# Mutating a minibinder against a putative acetyltransferase

The target is a putative acetyltransferase from Rhodobacterales.

Target sequence: MTRTATLRSLTAADIAALRSLWREGLTRFPLSFLLTAEEADGIPDAVLINGCERGDYWGAFWGEQLVAFAALRKNGLMRMSHTADLGPFYVAEGFQRQGVAKALLGRMLVHATEQGLRQVELCVDLENTSAQALYRQAGFRPFGVRPRSVVVDGRPRHDVLMLCPLDDMLAPDDVANFAQQVLG

Starting binder sequence: MSDEAELYEVNDDELEEVVELLRRDYEAAGRPADESIVFRESKGRLVMLTASKDGELAIYVSDPGEESNFRLRRRIKFESFDELLEKLRESSR

Structure prediction before any mutation:
């Protein structure tokens, strides 16, 4: 039998599963998230429900079990409304390396394109070469580094900033070319 | 060989199983917009089936090594999942 995943946006009915998986990721891989576990736990249900109603949260399901989630948030500023930010992005322990991350990421990029977005942006820990490779294979290209993006236990962590063009007006190679103009 | 011919090299048992899983997820979720099911077909490509509440299936395919780069291959209108399965089987001939 073929192993399959169901991919969809999350609804209010999924919030308990979303919180549980988010907490798992924060507990096991805290350097992969901007929020602390306490900050994520403190997000009111109403905020999560509104996010689900906007289509911000997406999940991968194995049967009825939520095994991965990610957020895609459109920029609320009119002049930046062609853009969205991707993150957090987490796959449950035990389901990593089974193609779930690639499938969920691909589905969300299709969704972003259908919404008329022209680019998706994210940040990822400078030392997380596995996640960087995942994003690069999906069409993301680095355009900068944000030093001291977070501080965890007194130690600074740096993020790579990456961008994926969704239309033919900006090629992925152009992203690096623009960054090079200032790095000189 | 056309992109549609490559899609329909998936054997009938795999296709029926995937369509049945999609039906079950639709019924359980109350037919939310843009629900998708993804499977790996026998040649190693990922296939993503996205069914809309308006009765249209979009079929995307990606290649190994570019698995997040889904490319639209076909759109199929349907009124029932039985009709959908029949249309998919006809395309595999």
């Amino acid at each position: 039998m073929t192993r399959t995943a169901t991919l969809r946006s999350l609804t209010a009915a999924d919030i308990a599963a979303l919180r549980s998986l988010w907490r798992e990721g924060l507990t096991r891989f805290p350097l992969s998230f901007l929020l602390t576990a306490e900050e994520a736990d403190g997000i009111p249900d109403a905020v999560l429900i509104n996010g689900c109603e906007r289509g911000d949260y997406w999940g991968a399901f194995w049967g009825e079990q939520l095994v991965a989630f990610a957020a895609l948030r459109k920029n609320g500023l009119m002049r930046m409304s062609h853009t969205a930010d991707l993150g957090p992005f987490y796959v449950a322990e035990g389901f990593q390396r089974q193609g779930v991350a690639k499938a969920l990421l691909g589905r969300m990029l299709v969704h972003a394109t259908e919404q008329g977005l022209r680019q998706v942006e994210l940040c990822v820990d400078l030392e997380n070469t596995s996640a960087q490779a995942l994003y690069r294979q999906a069409g993301f290209r680095p355009f900068g580094v944000r030093p001291r993006s977070v501080v965890v236990d007194g130690r600074p962590r740096h993020d790579v900033l990456m961008l994926c063009p969704l239309d033919d007006m900006l090629a992925p190679d152009d992203v690096a070319n623009f960054a090079q103009q200032v790095l000189g | 060989m056309s992109d549609e011919a490559e899609l329909y090299e998936v054997n009938d048992d795999e296709l029926e199983e995937v369509v049945e899983l999609l039906r079950r997820d639709y019924e359980a979720a109350g037919r939310p917009a843009d629900e998708s099911i993804v499977f790996r077909e026998s040649k190693g490509r990922l296939v993503m089936l996205t069914a809309s509440k308006d009765g249209e299936l979009a079929i995307y395919v990606s290649d190994p090594g570019e698995e997040s780069n889904f490319r639209l291959r076909r759109r199929i209108k349907f009124e029932s999942f039985d009709e959908l399965l029949e249309k998919l089987r006809e395309s595999s001939r």

All structures and effects described here come from a computational model and have not been verified by experiment.

## The paired strands

The first candidate carried Ser36→Val + Ile37→Phe in the binder's first strand, and predicted affinity fell sharply. Ser36 had paired its backbone with target Leu7 and hydrogen-bonded to target Arg107, whereas Val36 held no steady contact. The strand slipped by one residue: Phe37 took over the pairing with Leu7, and binder Phe39 replaced Val38 opposite target Ala5. The original register appeared preferable, although neither mutation alone could be blamed for the slip.

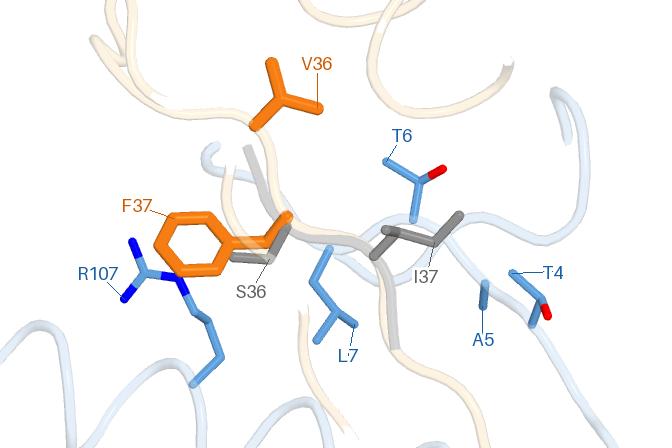
Ser36→Val + Ile37→Phe near target Ala5, Leu7 and Arg107, with old side chains in gray, new ones in orange and target residues in blue. Here and below, any dashes link polar atoms that lie close in one sampled model; some don't hold up in repeat predictions, and the text doesn't count them.

Val38→Ile + Ser68→Asn also gave a far poorer predicted binder. In the starting design, Val38 paired with the backbone of target Ala5 and packed against target Leu7 and Ala103. Ser68, in a binder loop, hydrogen-bonded to the backbone of target Lys102. With both side chains enlarged, the model could not place the binder reliably. Crowding at either site was a possible cause.

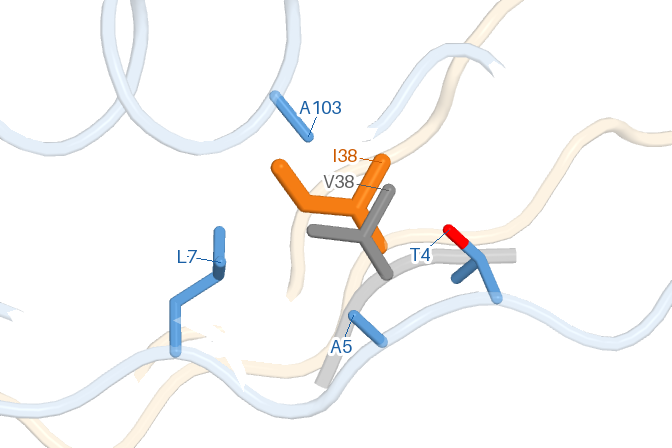
Val38→Ile beside target Ala5, Leu7 and Ala103.

With Ser36→Asn alone, predicted affinity decreased. Asparagine kept the pairing with target Leu7 and the hydrogen bond to target Arg107. It also added a hydrogen bond to the Leu7 backbone and packed against both residues. These contacts did not explain the loss, though the larger amide may have fitted less comfortably than serine's small hydroxyl.

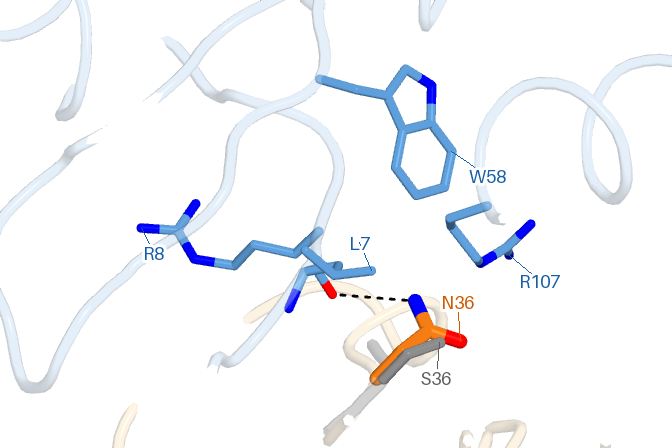
Ser36→Asn with target Leu7, Arg8, Trp58 and Arg107.

The predicted effect of Val38→Ala + Glu67→Leu was strongly negative. No dependable binding arrangement emerged. Alanine lacks the branches with which Val38 had packed against target Leu7 and Ala103, and leucine cannot form the salt bridge that binder Glu67 had made with target Lys102. Either loss could have mattered, and the starting sequence remained the working design.

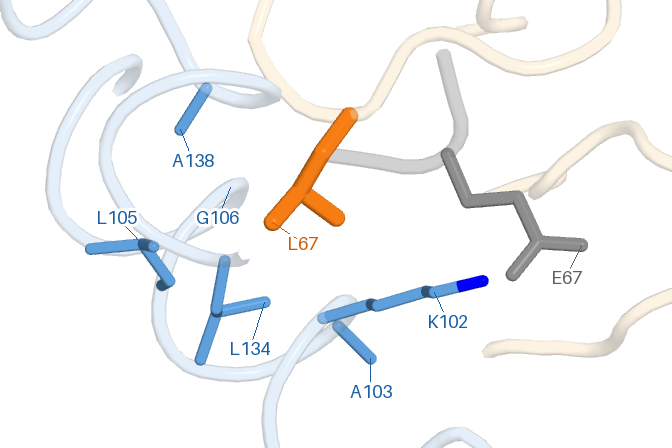
Glu67→Leu near target Lys102, Ala103 and Leu105.

## The binder's first helix and loops

Asp25→Glu, in the binder's first helix, increased predicted affinity. Aspartate had both packed against target Thr6 and hydrogen-bonded to it. Glutamate kept only the packing, while binder Val38 gained packing against target Ala5. The extra methylene may have let the helix and strand settle more comfortably against the target, even at the cost of a hydrogen bond. This candidate became the working design.

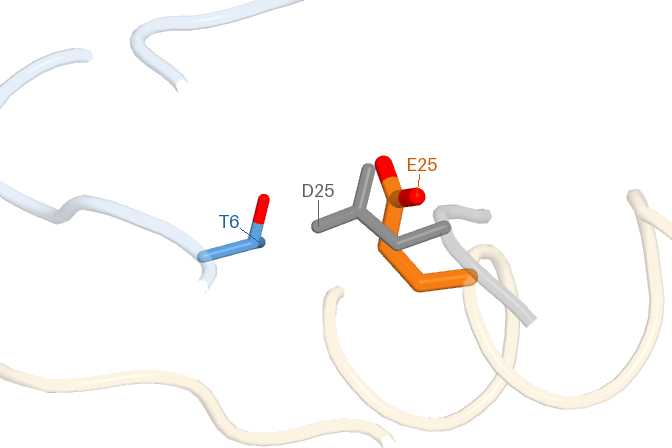
Asp25→Glu next to target Thr6.

Ser68→Val was predicted to be strongly deleterious. In the working design, Ser68 hydrogen-bonded to the backbone of target Lys102 and packed against target Leu105 and Ala138. Valine packed against these same residues but had no hydroxyl to make the bond. The binder shifted, and its Phe70 lost contact with target Ala103. The serine therefore seemed to help fix the loop against the target helix.

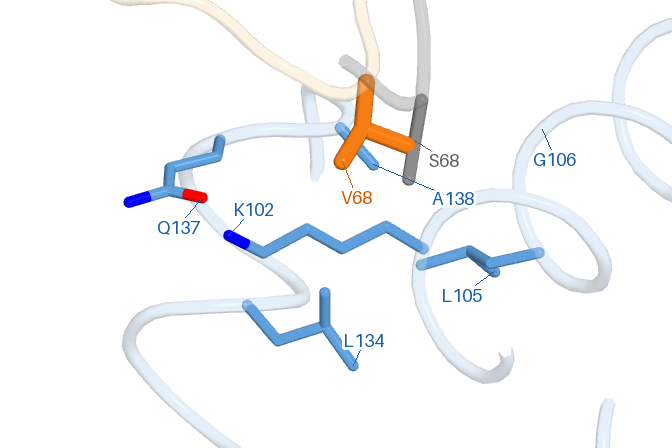
Ser68→Val among target Lys102, Leu105 and Ala138.

Predicted affinity fell with Glu6→Phe + Asp34→Asn. Binder position 6 had no steady contact with the target before or after. Asp34, in the loop leading into the first strand, had only grazed the target, whereas Asn34 hydrogen-bonded to target Ser9, packed against Trp58 and made a backbone hydrogen bond to Arg107. Binder Ser68 lost its packing on target Leu105, but the contacts offered no clear reason for the decline.

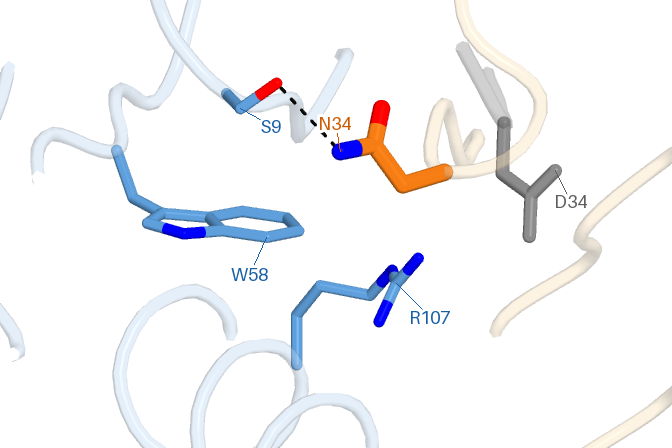
Asp34→Asn with target Ser9, Trp58 and Arg107.

The conservative loop mutation Glu66→Asp produced a poorer predicted binder. Glu66 had made no lasting contact, and Asp66 merely brushed target Gln137, while binder Ser68 again lost its packing on target Leu105. Aspartate favors somewhat different backbone conformations from glutamate, so it may have disturbed the loop carrying Glu67 and Ser68.

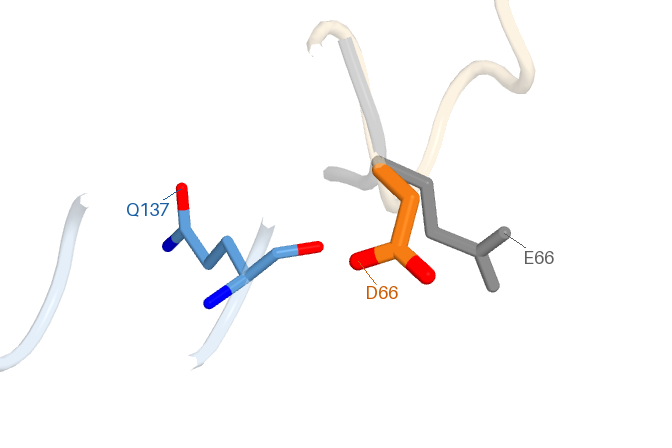
Glu66→Asp near target Gln137.

## The site between target Lys102 and Ala138

Ser68→Phe caused a large decrease in predicted affinity. The ring packed against target Lys102, Leu134, Gln137 and Ala138, but the hydrogen bond to the Lys102 backbone disappeared. The binder moved, gaining a salt bridge from its Glu35 to target Arg8, while its Val38 lost both the pairing with target Ala5 and the packing on Leu7. Making room for the ring apparently pulled the paired strands out of alignment.

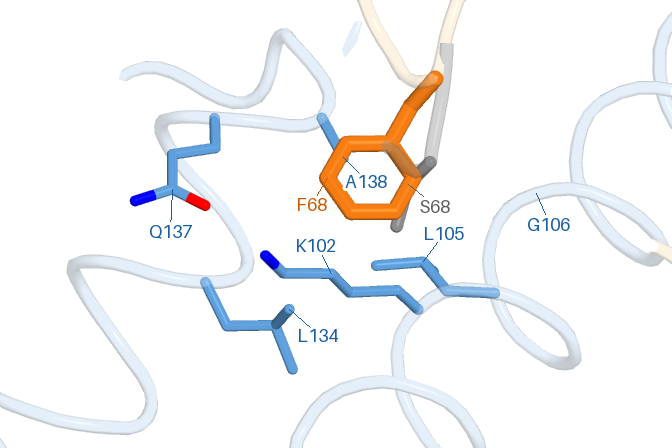
Ser68→Phe with target Lys102, Leu134, Gln137 and Ala138.

Predicted affinity also dropped steeply with Ser68→Leu. The model found no reliable placement for this candidate, so leucine's contacts could not be read. Like valine and phenylalanine, leucine is larger than serine and cannot offer a side-chain hydrogen bond to the backbone of target Lys102. Extra hydrophobic surface seemed a poor substitute for that bond.

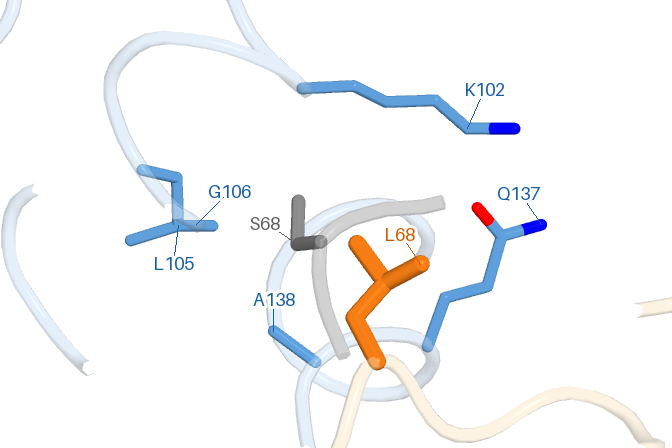
Ser68→Leu near target Lys102, Leu105 and Ala138.

Leu7→Phe + Ser68→Asn had a strongly negative predicted effect. The binder's Leu7 had made no steady contact, but Phe7 packed against target Thr4, Ala5, Trp62, Gly99 and Val100. Asn68 lost the bond to target Lys102 and only skimmed Gln137 and Ala138, and binder Val38 stopped packing on target Ala5. The mutations could not be separated, but the result suggested that polarity alone was not enough at position 68.

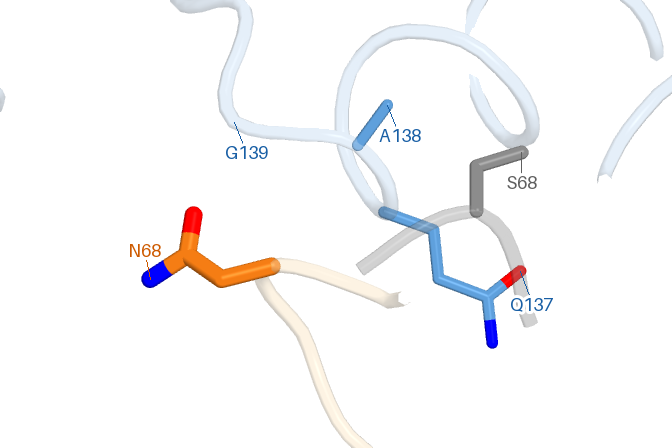
Ser68→Asn near target Gln137, Ala138 and Gly139, with the previous binder superimposed on the new pose.

## The rim near target Arg8 and Ala138

Predicted affinity rose with Ala33→Val + Glu35→Val, at the entrance to the binder's first strand. Ala33 had made no steady contact, and Val33 lightly touched target Arg8, Ser9 and Thr11. Glu35 had packed against Arg8, whereas Val35 only brushed Thr6, Leu7 and Arg8. Such faint contacts did not account for the gain. Valine favors extended backbones, so the pair may have steadied the strand for pairing. Both mutations joined Glu25 in the working design.

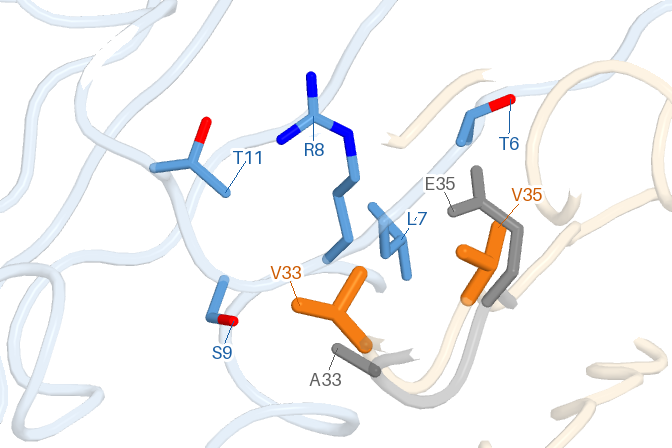
Ala33→Val + Glu35→Val along target Thr6, Leu7, Arg8, Ser9 and Thr11.

On this new background, Ser68→Val was predicted to be deleterious, though less severely than before. Valine again exchanged the hydrogen bond to the target Lys102 backbone for packing against Lys102, Leu105 and Ala138. This time the binder stayed in place, and its Val35 gained packing on target Arg8. A steadier strand may have cushioned the loss, but serine was still preferred.

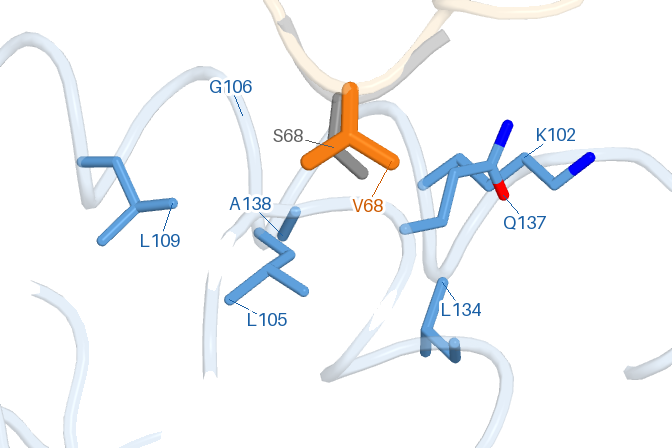
Ser68→Val surrounded by target Lys102, Leu105, Gly106 and Ala138.

Ala29→Gln + Asn69→Lys left predicted affinity about the same. Neither original residue had a steady contact. Gln29, in the binder's first helix, hydrogen-bonded to target Arg8 and packed against it, while Lys69 packed against target Ala138. Contacts at the exposed rim may repay little more than the cost of ordering a flexible side chain and displacing water. The pair was not carried forward.

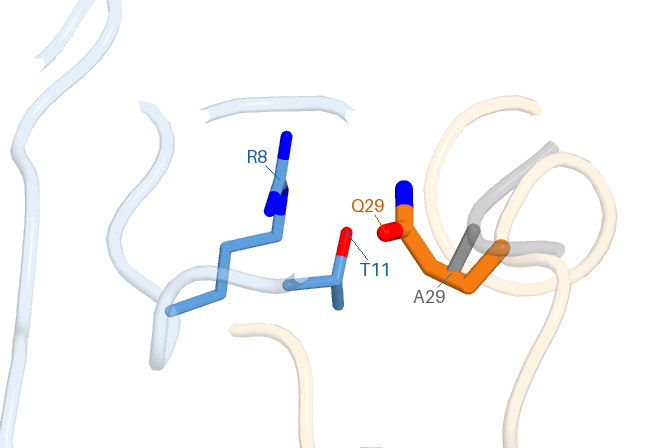
Ala29→Gln near target Arg8 and Thr11.

## The face of the target helix

Val38→Asp + Phe70→His made a much poorer predicted binder, and its position on the target was uncertain. Val38 had packed against target Leu7 and Ala103, and Phe70 had lain over Ala103 and Gly106, where glycine leaves the helix surface open to a ring. Both replacements brought polar groups to this nonpolar patch. Burying aspartate's charge would be especially costly, although its effect was not isolated.

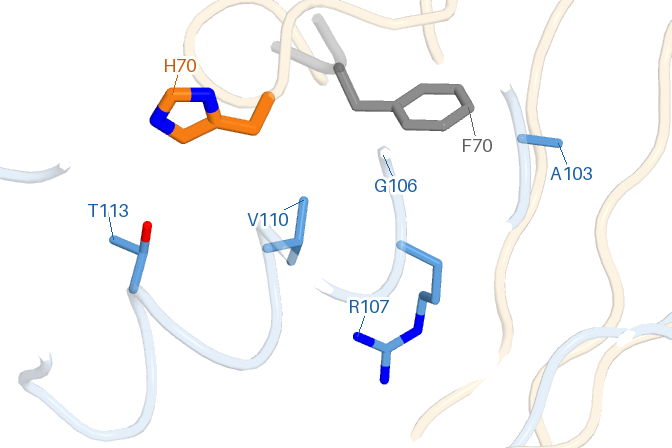
Phe70→His near target Ala103, Gly106 and Arg107, with the candidate superimposed on the earlier design's pose.

Ile37→Val + Tyr60→Val led to a large fall in predicted affinity. Val37 preserved isoleucine's packing on target Thr4 and Thr6. Tyr60, in the binder's third strand, had packed on target Val110 and hydrogen-bonded to Glu114, whereas Val60 scarcely reached Val110 and lost the bond. The binder shifted, and its Val38 no longer paired with target Ala5. Losing the tyrosine was the likelier cause, though it was not tested separately.

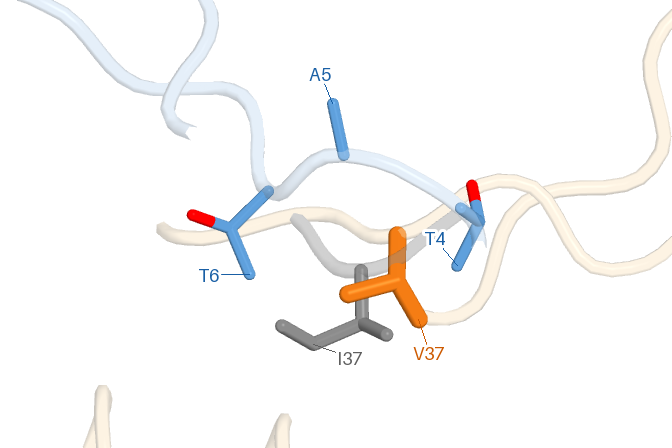
Ile37→Val against target Thr4, Ala5 and Thr6.

By itself, Asn69→Lys was predicted to be neutral. Lysine again packed against target Ala138, where asparagine had made no steady contact. Elsewhere, binder Glu17 gained a hydrogen bond to target Thr2, Ser68 packed on target Leu105, and Phe70 lost contact with target Ala103. Position 69 seemed to tolerate the change without profiting from it, and the working design kept asparagine.

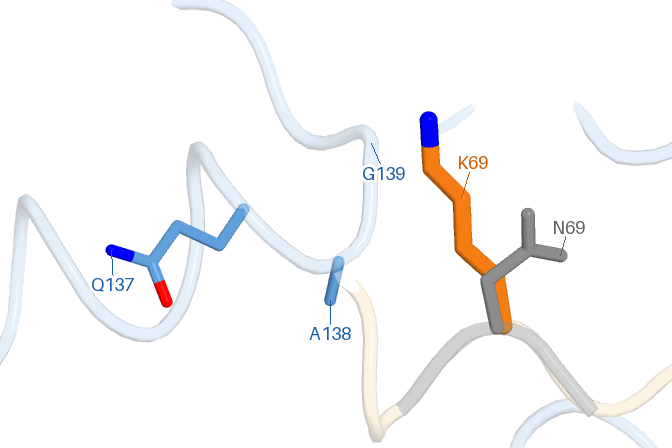
Asn69→Lys beside target Gln137, Ala138 and Gly139.

With Asp34→Tyr + Thr50→Gln, predicted affinity decreased greatly. Tyr34, like the aspartate before it, made only glancing contact around target Arg8 and Arg107. In the binder's second strand, Thr50 had just grazed Arg107, whereas Gln50 hydrogen-bonded to both Arg107 and target Glu114. The new bonds left the loss unexplained. Glutamine may have competed with binder Ser36 and Tyr60 for these partners, or the loop may have needed its aspartate.

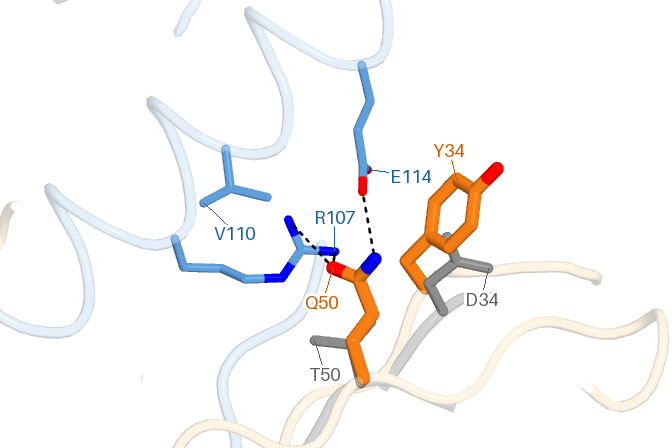
Asp34→Tyr + Thr50→Gln near target Arg107, Val110 and Glu114.

## What the target wants from a binder

The best design carried Asp25→Glu + Ala33→Val + Glu35→Val. It was a far better predicted binder than the starting design, and its interface was modelled with confidence.

Final binder sequence: MSDEAELYEVNDDELEEVVELLRREYEAAGRPVDVSIVFRESKGRLVMLTASKDGELAIYVSDPGEESNFRLRRRIKFESFDELLEKLRESSR

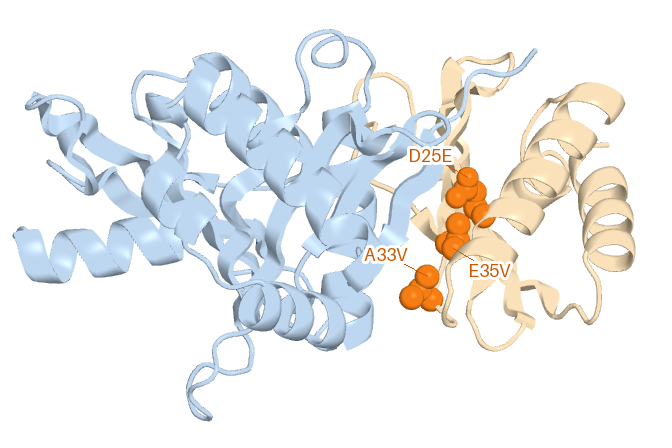
The final complex, with the target in pale blue, the binder in pale orange and the side chains that differ from the start as orange spheres.

The predictions favored a binder strand paired in register with the target's edge strand, with Ser36 opposite target Leu7 and Val38 opposite target Ala5. Position 36 suited a small polar side chain that could hydrogen-bond to target Arg107. Position 38 appeared to suit a compact, branched hydrophobe against target Leu7 and Ala103, although it was only ever changed alongside another residue. Binder Leu21, Glu25 and Ile37 covered target Thr4 and Thr6. Glutamate was favored over aspartate at position 25, and valines at 33 and 35 were favored as a pair.

Along the target helix, the clearest preference was for binder Ser68, small and able to hydrogen-bond to the backbone of target Lys102. Beside it, acidic Glu67 formed a salt bridge with that lysine, and aromatic Phe70 covered target Ala103 and Gly106. Binder Met48 packed on target Arg107, while Tyr60 supplied a ring for target Val110 and a hydroxyl for Glu114. The evidence for Glu67, Phe70 and Tyr60 came from paired mutations, and Met48 was never varied.

The predictions argued against larger or hydrophobic residues at binder position 68, shortening Glu66, and combinations that replaced Asp34 or made the nonpolar patch polar. Additional contacts often brought no predicted benefit, and every candidate that disrupted the strand pairing was a much poorer predicted binder.